Designing a minibinder for an HK97-gp10 tail component

The binder covers a broad, largely hydrophobic surface formed by helices and the edge of a β-strand, with charged residues along its rim. This surface belongs to the target, the bacteriophage HK97-gp10 tail component from Eubacteriales.

Target sequence: MEFKSYKNDVLKAMKDCKKEFCEGVGTLVVAEAQGLTPVLTGNLKRSVTYEVMSDNAGVNVGVTNSAPYAVVIEKGLSGHKAQPFLEPGAMKSVSKVTNIAENIYRKLGGA

Starting binder sequence: LRAELRAELRAELRAERERRAARFGSPPPDDGDAFRVALSESGNFVTVEFGPKFEELMLDKILEKIFGDF

Folding the sequences together gives this model.
Amino acid sequence: MEFKSYKNDVLKAMKDCKKEFCEGVGTLVVAEAQGLTPVLTGNLKRSVTYEVMSDNAGVNVGVTNSAPYAVVIEKGLSGHKAQPFLEPGAMKSVSKVTNIAENIYRKLGGA
Amino acid sequence: LRAELRAELRAELRAERERRAARFGSPPPDDGDAFRVALSESGNFVTVEFGPKFEELMLDKILEKIFGDF
């Protein structure tokens, strides 16, 4: 079996694992961010979505164009106090996923 | 074979991280990071990126599964 065949198998496995993990992380971050949105509008909650990066290096979590005011909510504006939801939602999610991922990898070595 | 493969793949993953950093015009995640979280400059999305720590852990787990403990 050639060295290049093993390399390609590993790269494919990593890409597949990253994609599945990004889907899970994206879903979690969306849920956490939705829980932090101001209660005033269901439109903002419905507008939170994720997109896995094309190279599976990570995930983007943001809002659709149906909620263009999201930046004012997240960062604030003169006369409007910031009510961040995207960044803290991601931070909460990452701390949970980091611990879970390390535990999962520890267990995966025992197939 | 496993040590050579690991070294090759670590180098390839680092090169990919550098290419991505060049595209963004920002530094790549720290070697000790499992994830990097960043709010976009516009503030309308947040990015969660895999760091080198996460990628190397995943690489080692996949190599362990392929080659086993035999």
């Amino acid at each position: 079996m050639e060295f290049k065949s093993y390399k390609n198998d590993v790269l494919k496995a990593m890409k597949d694992c990253k994609k599945e993990f990004c889907e899970g992380v994206g879903t979690l971050v969306v849920a956490e961010a939705q829980g932090l949105t101001p209660v005033l509008t269901g439109n903002l909650k419905r507008s939170v979505t994720y997109e896995v990066m094309s190279d599976n290096a990570g995930v983007n979590v943001g809002v659709t164009n149906s909620a263009p005011y999201a930046v004012v909510i997240e960062k604030g504006l003169s006369g409007h106090k910031a009510q961040p939801f995207l960044e803290p939602g991601a931070m909460k999610s990452v701390s949970k996923v980091t611990n879970i991922a390390e535990n999962i990898y520890r267990k995966l070595g025992g197939a | 074979l496993r040590a050579e493969l690991r070294a090759e793949l670590r180098a390839e993953l680092r090169a990919e991280r550098e290419r991505r950093a060049a595209r963004f015009g920002s530094p790549p995640p720290d070697d000790g990071d499992a994830f990097r979280v960043a709010l976009s400059e516009s503030g309308n999305f947040v990015t969660v990126e895999f760091g080198p720590k996460f990628e190397e852990l995943m690489l080692d787990k996949i190599l362990e599964k392929i080659f086993g403990d035999f």

All structures and binding effects here are computed, and none is measured experimentally. The 70-residue binder lays its first helix along the target's N-terminal helix and pairs its second strand with the target strand around V59 and V61. Its first strand and second helix meet further helical surface. Each candidate carries substitutions in the parent sequence, meaning the best binder so far. Residues belong to the binder unless marked as the target's.

What does L1F+E41R+L59A do to the starting binder?

Result: The candidate ranks about the same, so the parent sequence stays. F1 covers target F3 and Y6 as leucine did, and the small A59 still reaches target M14. R41 keeps the backbone hydrogen bond to target K75, a kind of bond that can survive a reversal of side-chain charge.

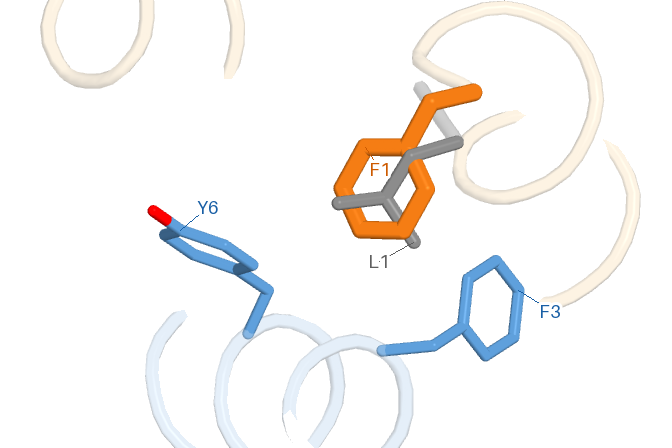
L1F beside target F3 and Y6, with the old side chain in gray, the new one in orange and target residues in blue. Dashes in these pictures mark polar contacts in a single prediction; some don't hold up in repeat predictions, and the text doesn't count them.

How does V48M+L59E+I66Y fare?

Result: Predicted binding is essentially unchanged, and the substitutions are dropped. M48 preserves the backbone pairing with target V59 while reaching target V25, V29 and A90. E59 adds a salt bridge to target K18, and Y66 extends to target A13. Elsewhere, M58 loses target M14, so gains and losses may offset each other.

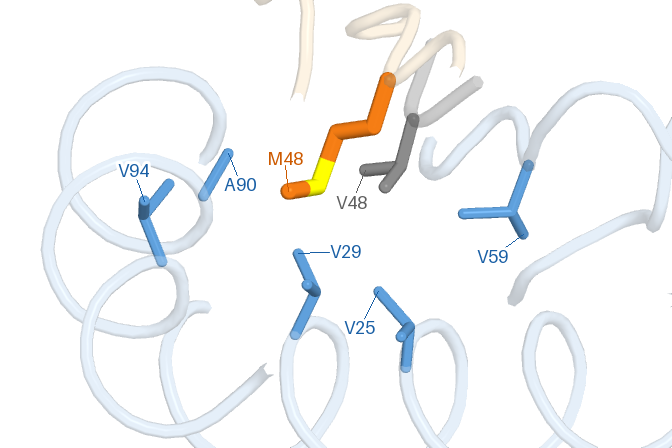
V48M among target V25, V29, V59, A90 and V94.

What follows from E4D+L57M+I62L?

Result: The set is predicted to be harmless but is not adopted. Position 4 only grazes target F3 with either acid. M57 rests more fully against target Y105, while L62 keeps target A13 and M14 but gives up target V10. These conservative substitutions leave the chemistry of the interface much as it was.

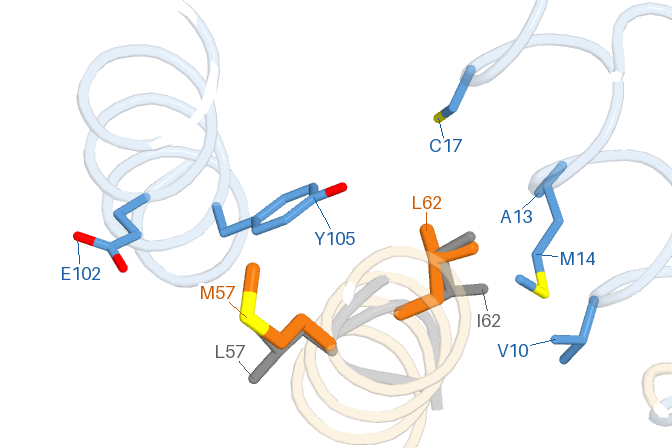
I62L and L57M with target V10, A13, M14 and Y105.

Where does R20H+F45Y+T47V rank?

Result: It comes out level with the parent sequence, which is retained. In the first helix, H20 trades arginine's salt bridge with target D55 for a hydrogen bond and adds contact with target M53, which may compensate. On the second strand, Y45 still lies against target N60, while V47 lacks the hydroxyl to repeat threonine's hydrogen bond to that residue.

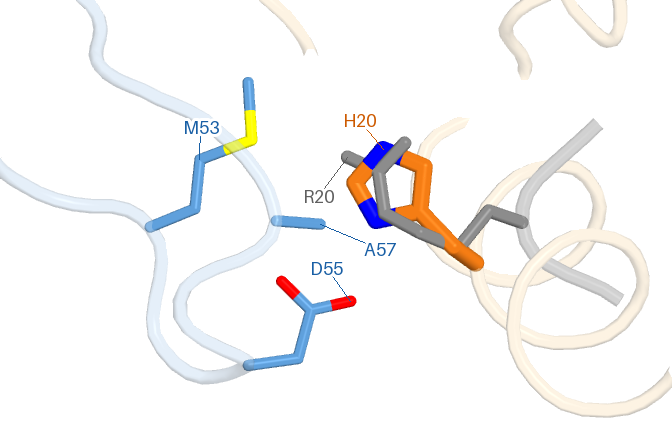
R20H near target M53, D55 and A57.

What is the effect of L13M+F54M+F70Q?

Result: This candidate outperforms in silico and becomes the parent sequence. In the second helix, M54 keeps phenylalanine's contact with target F21 and also reaches target A101, while nearby L57 settles against target Y105. M13 has less contact with target M14 than leucine had, and position 70 remains off the interface. Flexible methionine may fit better between the target helices, although F54M is not tested alone.

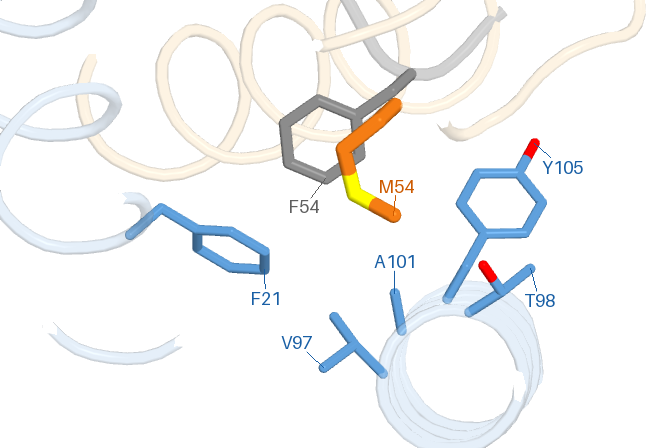
F54M among target F21, V97, A101 and Y105.

How does S42D+V48P+E49D compare?

Result: It ranks far worse and is discarded. V48 lay against target V59 and paired with its backbone, and P48 does neither. Neighboring V46 also loses its packing against target V61. Positions 42 and 49 make only glancing contact before and after. Proline has no backbone NH and fits poorly within a strand, so disrupted pairing is the likeliest cause, though the aspartates may contribute.

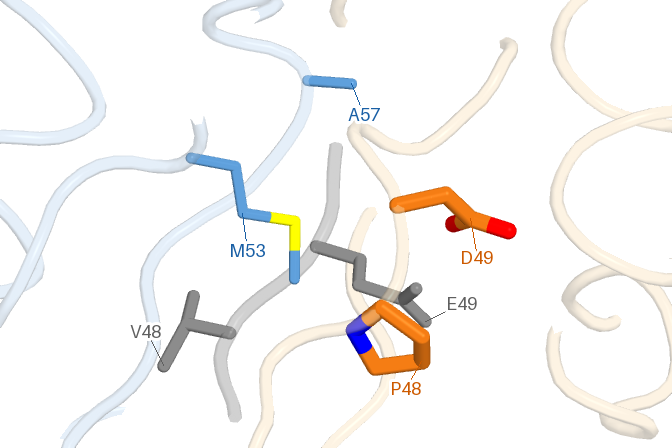
V48P and E49D near target M53 and A57, with the old binder laid onto the new pose.

What happens with E16K+F24N+F45M?

Result: The prediction hardly moves, and the parent sequence stands. Positions 16 and 24, in the first helix, have no lasting contact with the target in either form. M45 meets target N60 just as phenylalanine did, suggesting that this strand position does not require a ring.

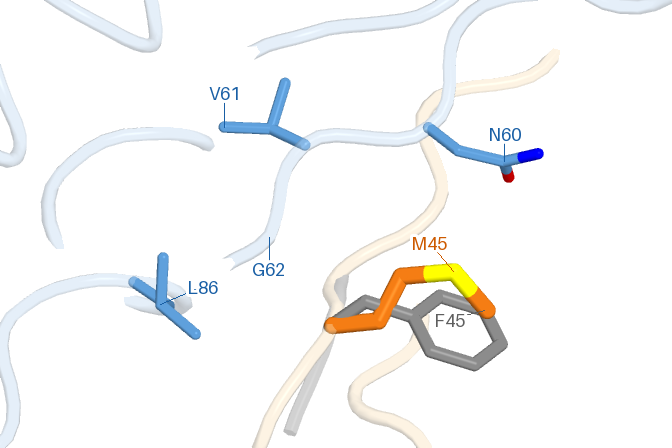
F45M beside target N60, V61, G62 and L86.

What does the prediction make of L5W+A34Q+N44D?

Result: The candidate roughly ties and is set aside. W5 stays on target F3 and Y6 but loses leucine's contact with target K7. Q34 hydrogen-bonds to target T98 where alanine simply rested against it, and loop position 44 remains marginal. Together, the larger ring and new polar contact bring no evident advantage.

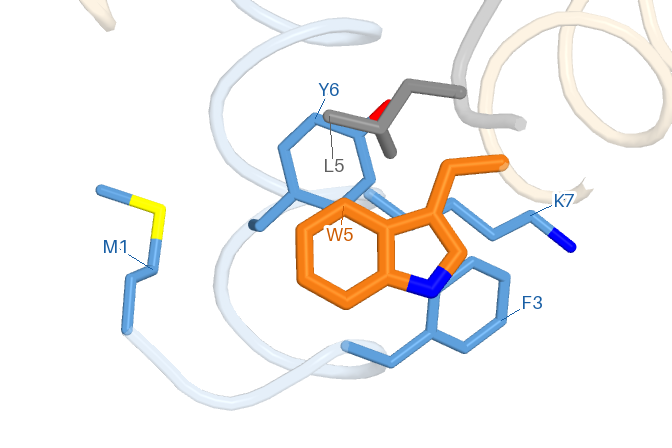
L5W with target F3, Y6 and K7.

How does the binder respond to F35S+E41P?

Result: The pair is predicted to diminish binding and is rejected. From the first strand, F35 spanned a hydrophobic patch of target F21, V25, V94 and V97, whereas small, polar serine retains only target V94. P41 loses the backbone hydrogen bond to target K75. Uncovering the patch is a plausible cost, but the two effects cannot be separated.

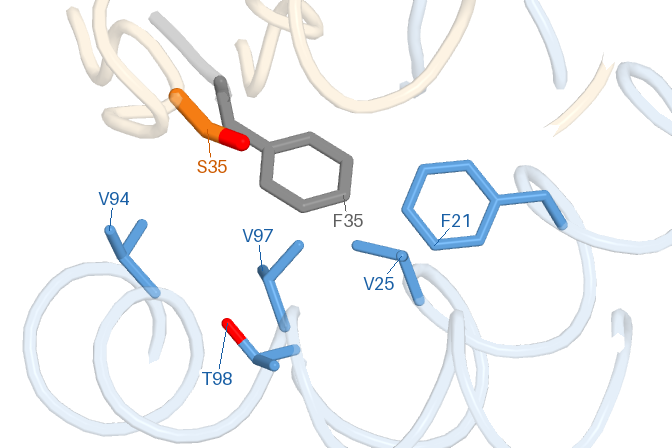
F35S facing target F21, V25, V94 and V97.

What comes of L59W+E64W?

Result: It comes out behind in the prediction, and neither substitution is kept. W59 loses leucine's hold on target M14, while W64 gains contact with target L108. I66 also leaves target Y6. Since alanine and glutamate both kept position 59 on target M14 in neutral candidates, tryptophan may be too bulky for this part of the second helix.

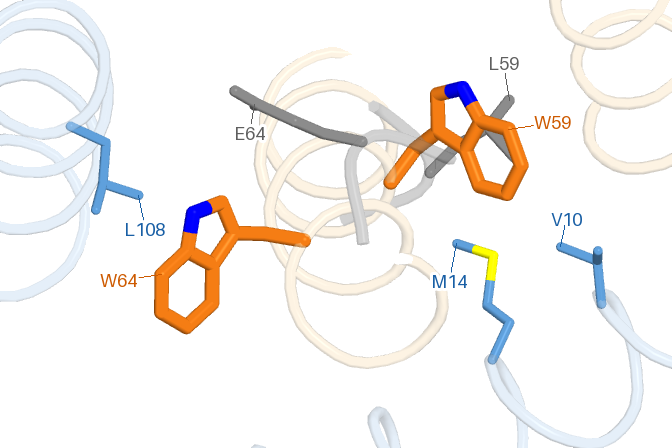
L59W and E64W with target V10, M14 and L108.

Where does L5F+L9F+F35L land?

Result: It ranks alongside the parent sequence without replacing it. F5 trades target K7 for target E2, and F9 adds target F3, but L1 loses target F3 and Y6. The new rings seem mainly to redistribute contact along the first helix. L35 holds target F21 and V97, both of which serine lost, so a smaller hydrophobic residue may suffice there.

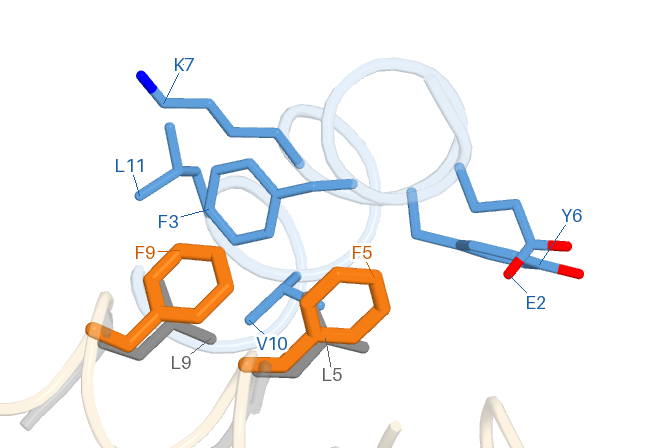
L9F and L5F along target F3, Y6, K7, V10 and L11.

What does F50M+K61L change?

Result: The pair is predicted to boost binding and is carried forward. M50 keeps the backbone bond to target A57 and the contacts with target K18, F21 and C22, giving up only its packing against target A57. Where K61 had no stable partner, L61 meets target I104 and L108. Covering this nonpolar stretch of the target's C-terminal helix is a reasonable explanation, though either substitution could contribute.

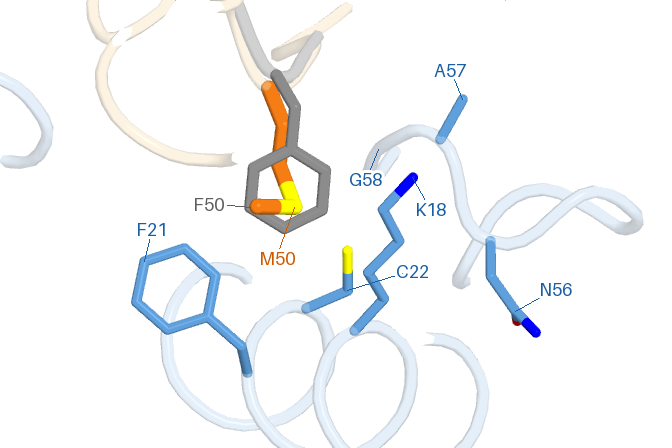
F50M among target K18, F21, C22 and A57.

How does R20D+E41D+D60E perform?

Result: It underperforms in silico, leaving the parent sequence in place. D20 loses arginine's salt bridge to target D55 and its contact with target A57, and the bridge from R23 to target D55 disappears too. Positions 41 and 60 interact as before. Histidine was tolerated at position 20, so the trouble may be a short, negative side chain near another acid.

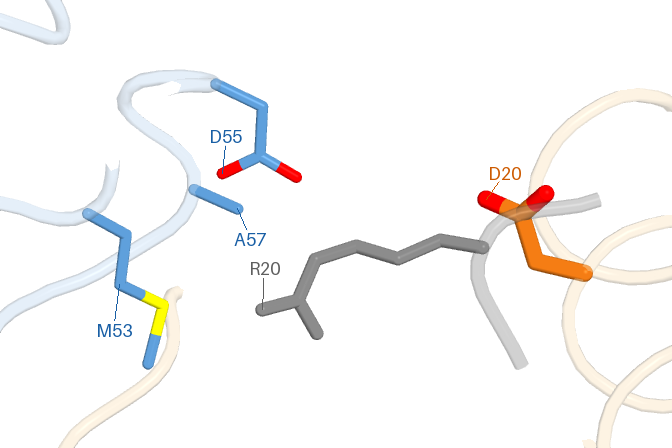
R20D near target M53, D55 and A57.

What is predicted for R23I+E49K+K53R?

Result: The combination is predicted to be harmful and is dropped. I23 cannot form arginine's salt bridge with target D55. K49 still touches target M53, and R53 keeps the salt bridge to target E102 with less packing than lysine. The lost bridge may matter, but R20 also slips off target A57 and V48 loses its packing against target V59.

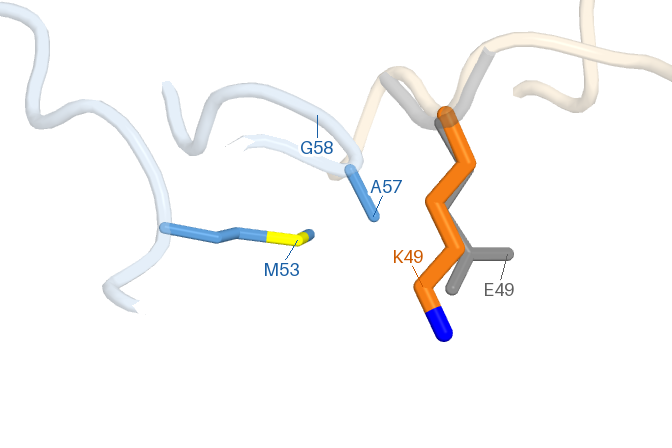
E49K beside target M53, A57 and G58.

How does E41T+E64M+F67Y turn out?

Result: No clear difference emerges in the ranking, so the parent sequence remains. T41 preserves the backbone bond to target K75. M64 finds target Y105, but Y67 only brushes target Y6, against which phenylalanine sat, and L61 loses target L108. The second helix appears to exchange contacts without net gain.

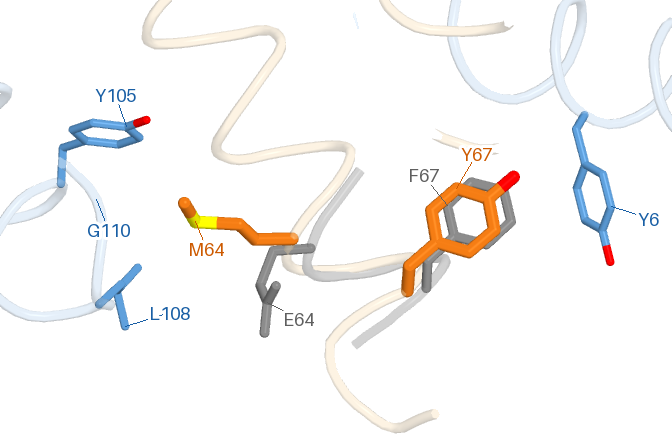
E64M and F67Y with target Y6, Y105 and L108.

What effect does M50W+M58K+L59V have?

Result: This candidate falls far behind in the prediction and is rejected. W50 still meets target F21 and C22 but loses target K18 and the backbone bond to target A57, while F35 loses target F21. K58 gives up target C17 and K18 and brings a charge beside the nonpolar target M14 and F21. V59 stays on target M14. Crowding at position 50 and a partly buried charge at 58 are both plausible causes.

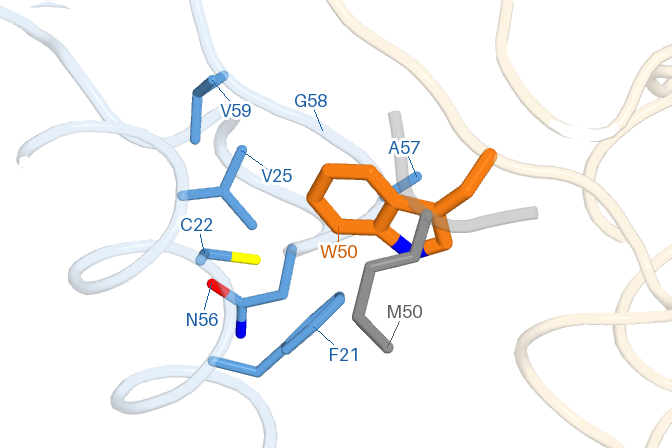
M50W among target F21, C22, V25 and A57.

Where does F45Q+T47V+G68S rank?

Result: It ranks better and becomes the parent sequence. Q45 lies against target N60 as phenylalanine did, V47 only skims target M53 where threonine made fuller contact, and position 68 stays off the interface. E41 loses its backbone bond to target K75. The contacts do not explain the gain. Glutamine may suit its polar neighbor, and valine favors strands, but T47V also appeared in an earlier neutral candidate.

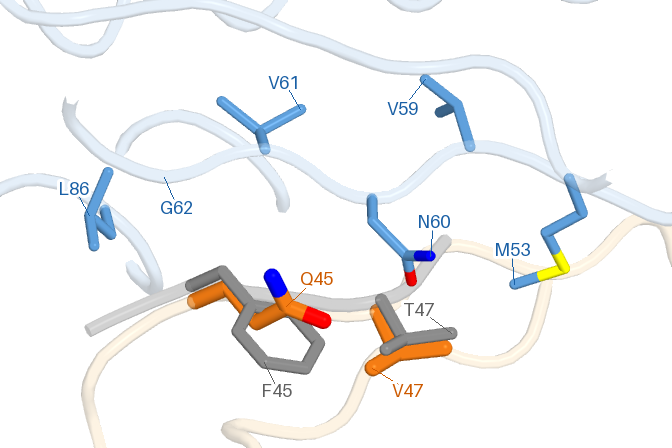
F45Q and T47V along target M53, V59, N60 and V61.

The best design overall carries L13M+F45Q+T47V+F50M+F54M+K61L+G68S+F70Q. It ranks far better than the starting binder, and its interface is predicted with confidence.

Final binder sequence: LRAELRAELRAEMRAERERRAARFGSPPPDDGDAFRVALSESGNQVVVEMGPKMEELMLDLILEKIFSDQ

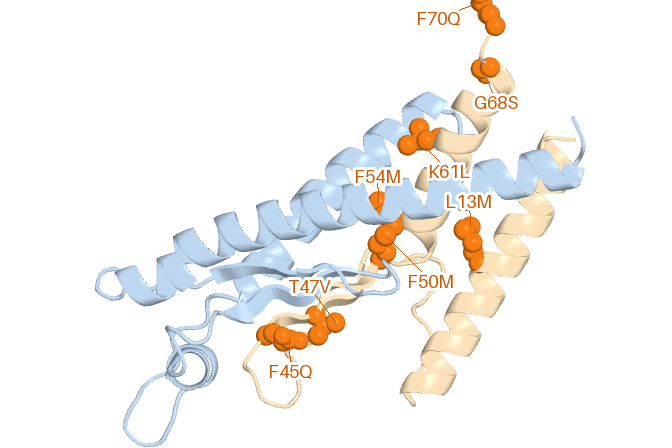
The whole final complex, with the target in pale blue, the binder in pale orange and side chains that differ from the start as orange spheres.

For this target, the predictions favor an intact paired strand flanked by well-fitted hydrophobic side chains. The backbones of V46, V48 and M50 bond to target V61, V59 and A57, respectively. Around target F21, the favored designs have phenylalanine at position 35, with leucine tolerated, and methionine at 50, 54 and 58. L57 and L61 extend the nonpolar cover along the target's C-terminal helix, while L5, L9, I62 and I66 cover its N-terminal helix.

At the rim, the predictions favor complementary polar groups: arginine or histidine at position 20 near target D55, probably arginine at 23, K53 opposite target E102, and glutamates facing target K7 and K18. Position 45 accepts varied side chains, with glutamine in the best design.

Because the substitutions came in groups, the warnings are inferences. The predictions argue against proline in the paired strand, a small polar residue at position 35, an acid at 20, lysine at 58, and tryptophan at 50 or 59.